The starting design is a 71-residue minibinder that lays a beta sheet against an HTH arsR-type domain-containing protein from Alkaliphilus metalliredigens.

Target sequence: MSLIVETGDFVNVEIYIEMPESYSNLTEQEKITILYMKDNDGKVTTKEVMKILDIKDRRGRKILKDMVDKRLINVRGQGRSTYYVLKH

Starting binder: EFNLYLLRFTFPNPRRPGVRVTVRVFYDASRGRILRMIIEEPGRPLRAVPPGVPARSVEEIARRAREVVAQ

Here is the predicted structure of the unmutated complex.
């Protein structure tokens, strides 16, 4: 579901993404990451996680690894082109 | 139940004619607080704004997002 809000001159398009109840056991950081991915073509990189969560590389990698272990996301690409995609 | 929302706004950058800035707002509806704003501007890295700002309506959220772009 999405919501469009116009708040003046060239302000356009707002997208609202509600977290399903099935995600209630996720941490706040995992929820933010999933919501970002849903608005980013289902994808995210470690660098993006570092920026959106304001965290360092090691912590970002751990969050993403934990999300892979929880089967929320899958790893794609190789080496420097590694990225993560929403599962289904 | 706790609900976390993503709202996406697009504003013109008042300091760069023709440039539009996208602000993604992560909002905790149960507490009425903006958790995080992520600013995406062409030619610049993603920028995160620190959490904790209260907002009780979509209009307030949009106003806060516009303020960040104006800075």
């Amino acid at each position: 579901m999405s919501l469009i809000v116009e708040t003046g001159d060239f302000v356009n398009v707002e997208i609202y993404i509600e977290m399903p109840e099935s995600y209630s056991n996720l941490t706040e950081q995992e929820k933010i990451t999933i919501l970002y991915m849903k608005d980013n073509d289902g994808k995210v990189t470690t660098k993006e996680v570092m920026k959106i969560l304001d965290i360092k590389d090691r912590r970002g990698r751990k969050i993403l690894k934990d999300m892979v272990d929880k089967r929320l996301i899958n790893v794609r690409g190789q080496g420097r082109s590694t990225y993560y995609v929403l599962k289904h | 139940e706790f609900n976390l929302y993503l709202l996406r706004f697009t504003f013109p950058n008042p300091r760069r004619p023709g440039v539009r800035v996208t602000v993604r707002v992560f909002y905790d509806a149960s507490r009425g607080r903006i958790l995080r704003m992520i600013i995406e501007e062409p030619g610049r890295p993603l920028r995160a704004v620190p959490p904790g700002v209260p907002a009780r309506s979509v209009e307030e959220i949009a106003r806060r997002a516009r303020e960040v772009v104006a800075q």

The binder's first strand runs alongside a target strand, with a backbone hydrogen bond from binder R8 to target E14. The sheet's face covers target helices, including the hydrophobic I32, L35, I52 and L53, while binder R8 and R24 form salt bridges with target D39. Every structure here is computed, and every verdict on binding comes from a predicted interface score, not a measurement.

All edits are to the binder, and each design builds on the running best and is compared with it.

What happens with R8L and V58R, when R8 touches target E14, I15 and D39, and helix residue V58 touches target V5? The design ranks far lower. R58 gains a salt bridge with target E14, but L8 pairs with target V13 and leaves D39. Losing that charge pair and shifting the strand pairing may both hurt.

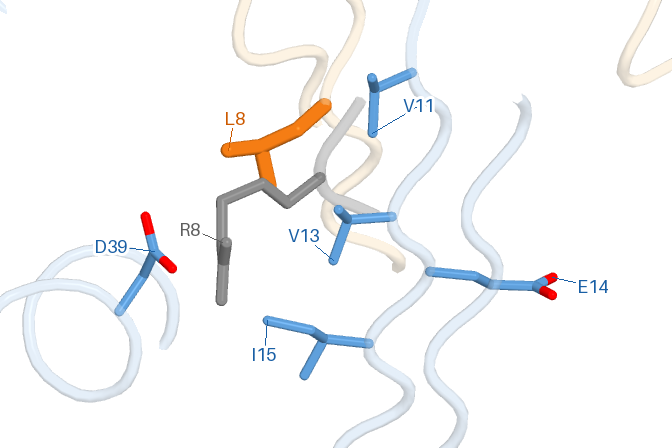
R8L near target V13, E14 and D39, with the old side chain gray, the new one orange and target residues blue. The close-ups each come from a single predicted structure, whose polar contacts are dashed; the discussion ignores those that don't recur across predictions.

How do L7A and F9R fare on the first strand, where L7 grazes target E14 and I15, and F9 rests on E14? The pair is computed to be unfavorable. R9 forms a salt bridge with target E14, which perhaps cannot repay the lost hydrophobic bulk.

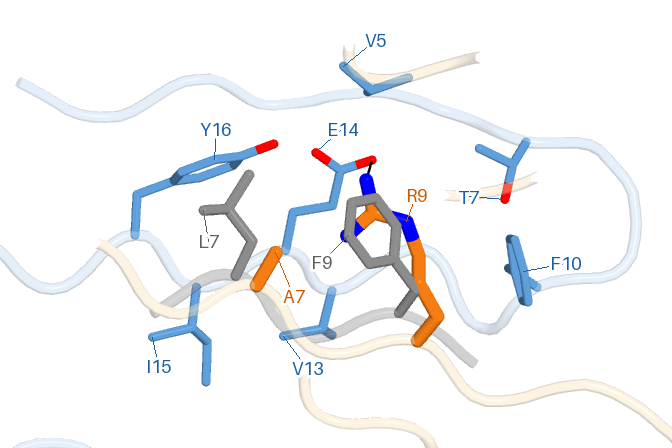
F9R and L7A beside target E14 and I15.

What about F2W, Y5W, F9I and R20F? Loop residue F2 touches target K31, Y5 target Y16 and E18, and F9 target E14, while R20 skims target F10 and V11. This design is inferior by the score. W2 spreads over a wider patch, W5 moves to target I15 and I17, and I9 to target V13. The large rings may displace the strand.

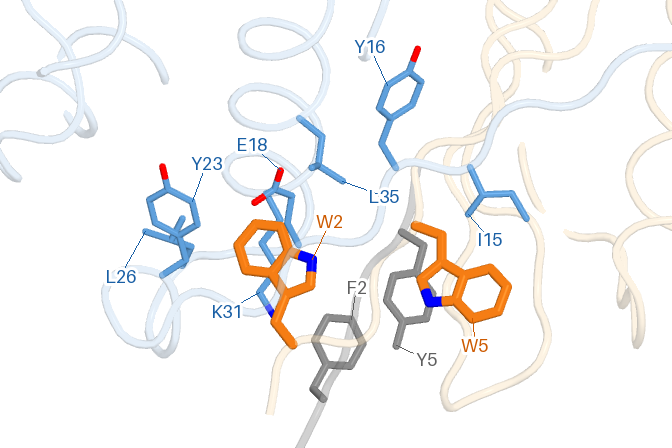
F2W and Y5W among target Y16, E18, Y23 and K31.

Next, what do L6Y, F9L, T10S and L46I do? L6 lies against target L35 and D39, F9 against target E14, T10 lightly along the target strand, and loop residue L46 against target K51. Together they are predicted to be severely damaging. Y6 adds hydrogen bonds to target Y16 and D39, and L9 shifts to target V13. These contacts leave the drop unexplained.

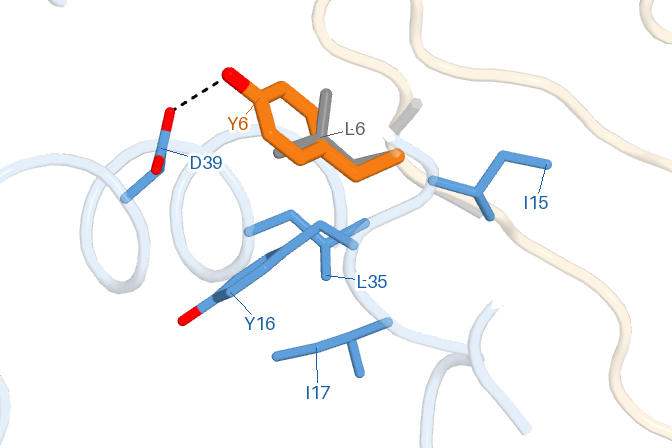
L6Y with target Y16, L35 and D39.

Suppose L4, on target K31 and L35, changes through L4M, while R8Q replaces a partner of target D39? The result ranks much lower. M4 adds a backbone bond to target M19 and Q8 keeps the one to target E14. Neutral glutamine cannot form the salt bridge, however, a plausible cost.

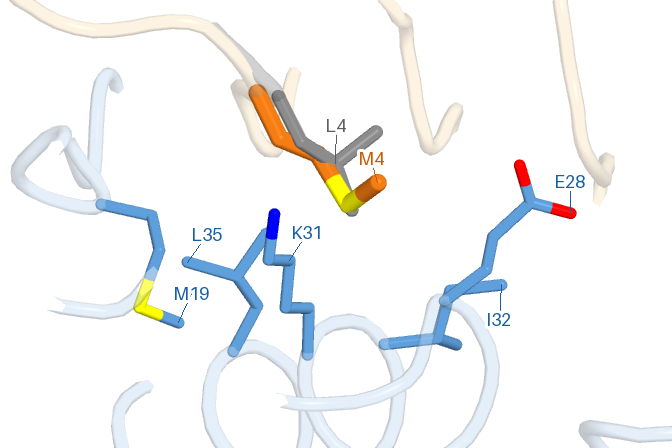
L4M near target M19, K31 and L35.

Where do F2W, Y5K, L6I and I38V lead? The old residues touch, respectively, target K31, Y16 and E18, L35 and D39, and I52. The combination is computed to be strongly unfavorable. W2 reaches target Y23 and L26, I6 and V38 keep their positions' partners, and K5 trades its own for target I15. That rearrangement may matter, but no edit is isolated.

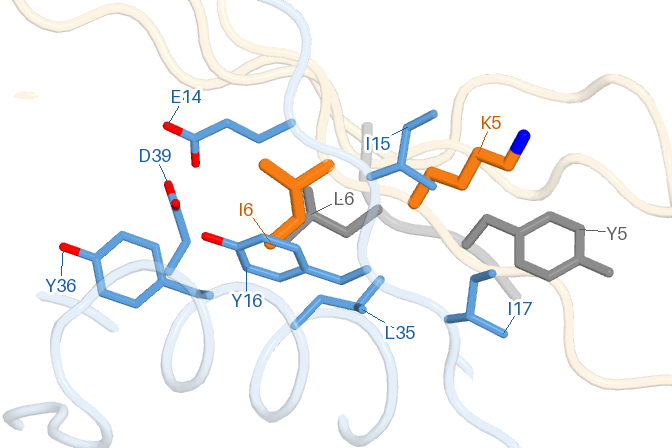
L6I and Y5K near target I15, Y16, L35 and D39.

And Y5R, L35V, A48G and P51M? Y5 lies on target Y16 and E18, binder L35 on target E28, and A48 barely reaches target K51, while P51 has no steady contact. The design ranks higher, and all four edits enter the running best. R5 forms a salt bridge with target E18, G48 bonds to the backbone of target K51, and binder L46 gains target E48 and I52. Charge pairing and a closer backbone approach could both contribute.

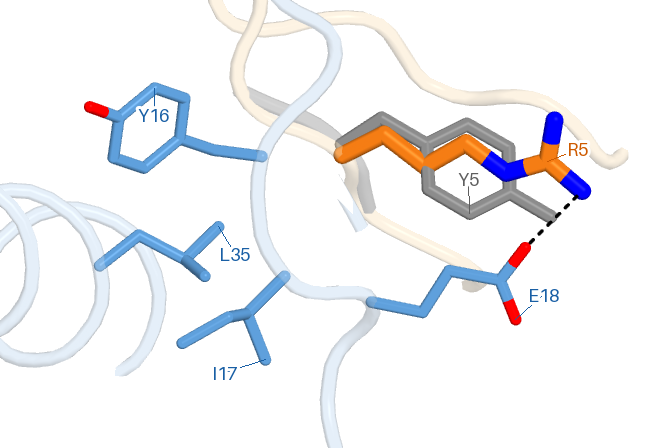
Y5R beside target Y16 and E18.

What follows from R5I, T10H, F26Y and V35I? R5 pairs with target E18, T10 brushes target V11 and N12, second-strand F26 covers target I32, L35 and Y36, and V35 meets target E28. The design is far inferior by the score. H10 and I35 add packing, but I5 cannot form the salt bridge, and Y26 brings a hydroxyl to a hydrophobic patch. Either could be costly.

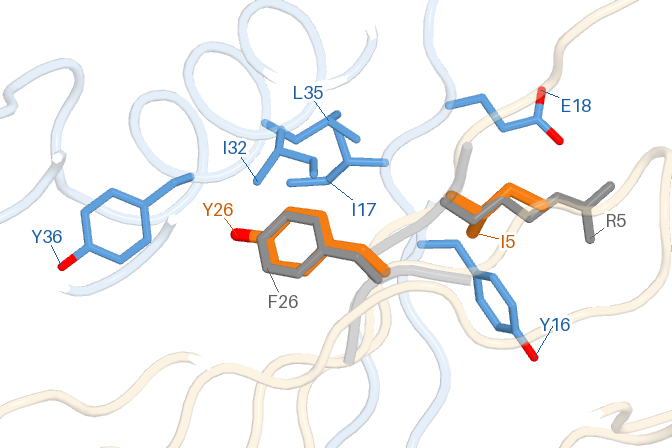
F26Y and R5I with target E18, I32, L35 and Y36.

How does the interface respond to F2K, L6F, L7I and R24W? F2 touches target K31, L6 target Y16, L35 and D39, L7 grazes the target strand, and R24 meets target Y36 and D39. The set is predicted to be highly damaging. No reliable pose emerges, so crowding and the loss of an arginine near target D39 are only guesses.

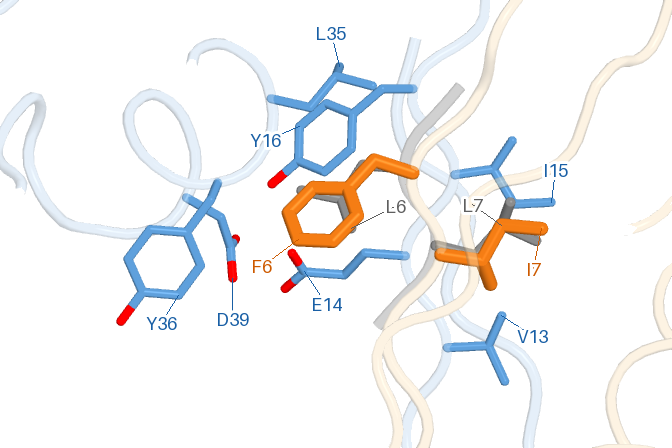
L6F and L7I near target Y16, L35 and D39.

What if R8Q accompanies G48A, at residues that bond to target E14 and D39 and to target K51, respectively? This ranks far lower. Q8 retains its backbone bond but no salt bridge, and A48 loses the backbone bond to target K51, possibly because its methyl group obstructs the approach.

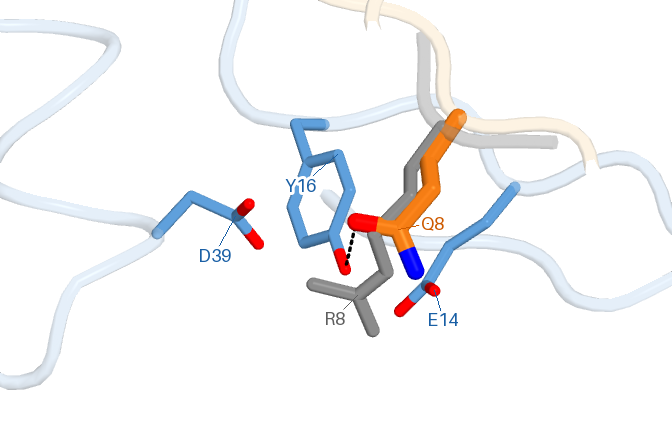
R8Q with target E14, Y16 and D39.

What comes of L7M and R36M, given that L7 skims target E14 and I15, while third-strand R36 lies on target L53 and bonds to the backbone of target I52? They are computed to be unfavorable. M7 packs against target E14 and M36 against target I32 and L53, but methionine cannot supply arginine's hydrogen bond, which may explain the decline.

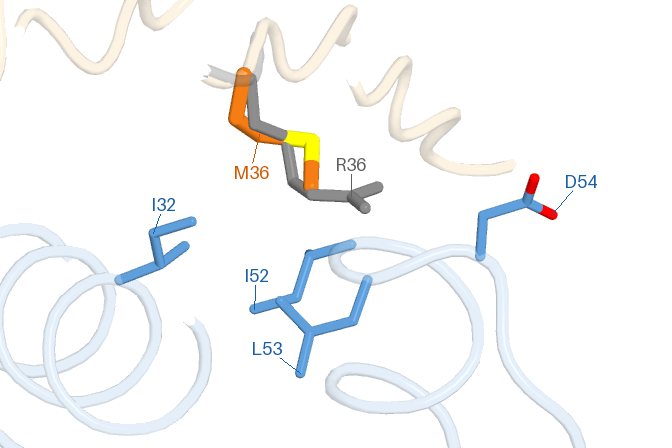
R36M among target I32, I52 and L53.

How about F2M and I38V, where F2 contacts target K31 and I38 contacts target Y36 and I52? The pair is predicted to be advantageous and joins the running best. M2 reaches target E28 and hydrogen-bonds through its backbone to target K31, while V38 keeps only target I52. Flexible methionine may settle better here, though the credit cannot be divided.

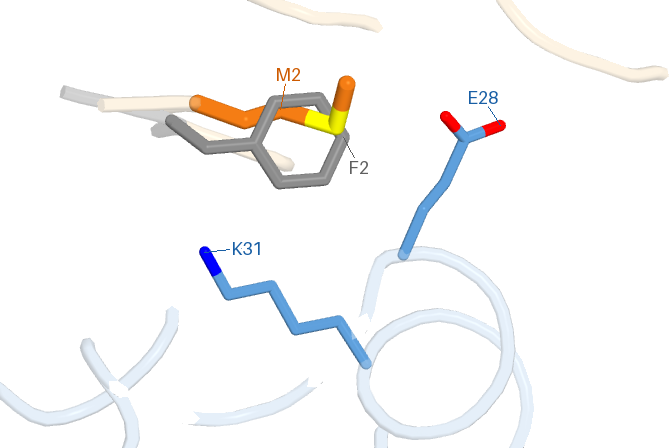
F2M beside target E28 and K31.

Now consider E1D, N3D, F9L and V25A: what changes when E1 grazes target S24, F9 now rests on target V13, and N3 and V25 lack steady contacts? The design ranks about level and is not carried forward. L9 covers target V11 and V13, suggesting that leucine can do phenylalanine's job.

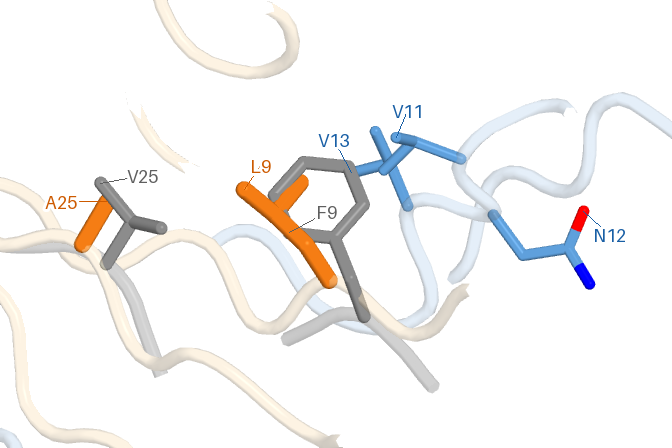
F9L and V25A, with target V11, N12 and V13.

What is the effect of L46I and R66K, with L46 on target E48, K51 and I52, and helix residue R66 paired with target D9? They are predicted to be tolerated, leaving the running best unchanged. I46 makes only light contact, while K66 preserves the salt bridge. Both edits conserve the chemistry, which probably limits their effect.

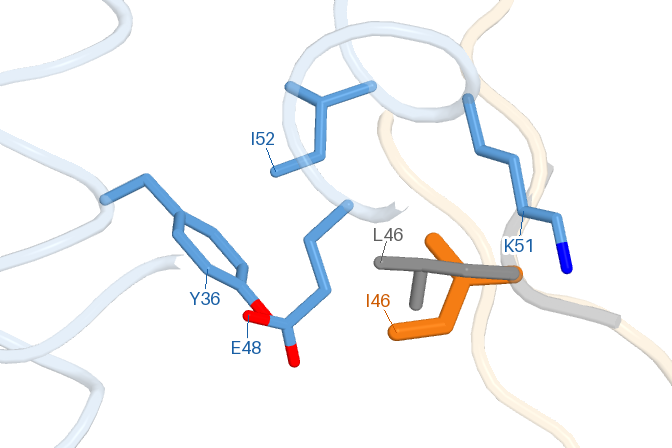
L46I near target Y36, E48, K51 and I52.

What about F9E, R20A, L46Y and E59K? F9 touches target V13 and L46 target E48, K51 and I52, while R20 and E59 skim target F10 and V5, respectively. The outcome is inferior by the score. K59 reaches target V11, but Y46 gives up target E48 and I52 for Y36, and E9 sits near target E14. Lost packing and like charges are plausible causes.

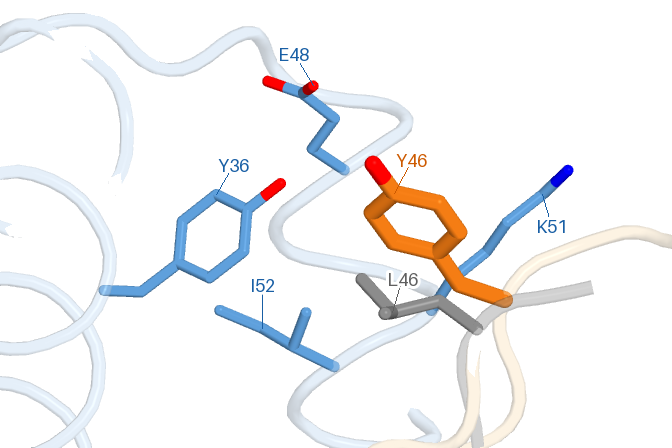
L46Y with target Y36, E48, K51 and I52.

How do F11Q and R66N compare, replacing a ring on target V11 and the partner of target D9? The design ties, roughly, and the running best stays. Q11 and N66 still touch those residues, without the salt bridge, which therefore seems dispensable.

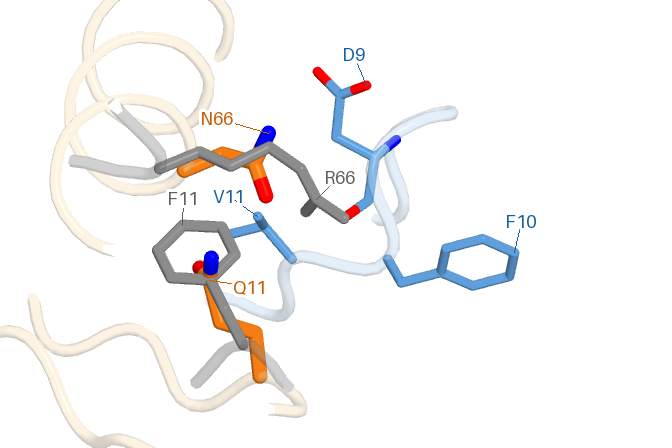
R66N and F11Q beside target D9, F10 and V11.

What do R36K and L46R bring, where R36 contacts target I32, I52 and L53, and L46 target E48, K51 and I52? The pair is computed to be very unfavorable. K36 lacks the hydrogen bond to target I52, R46 hardly makes contact, and binder G48 loses its bond to target K51. This edge of the sheet appears to loosen.

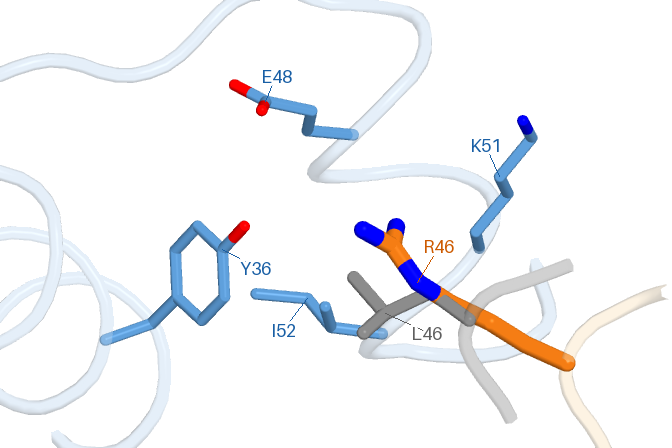
L46R near target E48, K51 and I52.

What happens with E1S and R8E, when E1 brushes target S24 and R8 now bridges both target E14 and D39? The design ranks much lower. S1 remains peripheral, E8 puts a negative charge near target D39, and binder R5 loses target E18. Repulsion probably disturbs the strand.

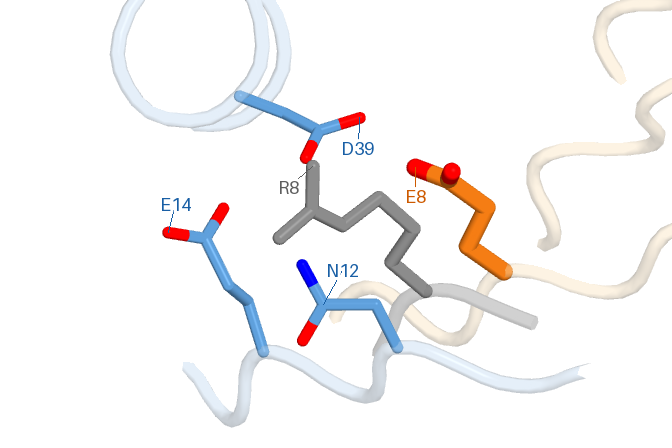
R8E with target N12, E14 and D39.

The best design overall carries F2M, Y5R, L35V, I38V, A48G and P51M. It ranks far higher than the start, with a confidently predicted interface.

Final binder: EMNLRLLRFTFPNPRRPGVRVTVRVFYDASRGRIVRMVIEEPGRPLRGVPMGVPARSVEEIARRAREVVAQ

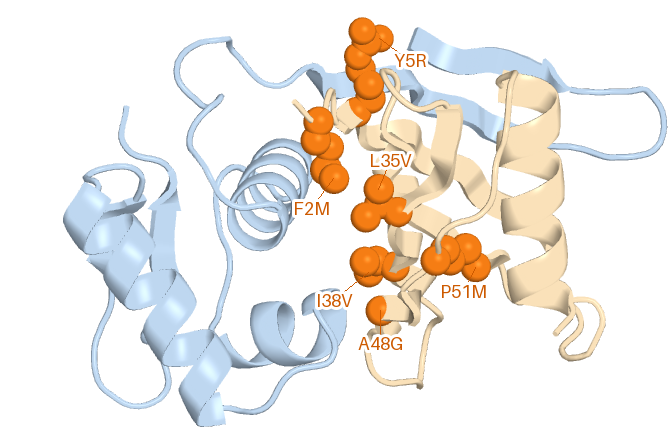
The final complex, with the target pale blue, the binder pale orange and side chains that differ from the start as orange spheres.

The predictions favor a binder that pairs with the target's strand and matches its acidic residues with arginines. Binder R8, facing target E14 and D39, has the strongest support, since every design replacing it ranks far lower. Binder R24 also meets target D39, and R5 meets target E18.

Against the helices, they favor keeping binder L6 and F26 over target L35, R36 for its bond to target I52, and a compact hydrophobic side chain at 46. Glycine at 48 and methionine at 2 accompany added backbone bonds. Binder position 9 seems to suit phenylalanine or leucine, while 11 and 66 are permissive.

Because edits came in groups, the warnings are inferences: avoid negative charge near target D39, charged residues at binder position 9, and bulkier rings at 2, 6 and 46. Extra contacts alone do not reliably improve predicted binding.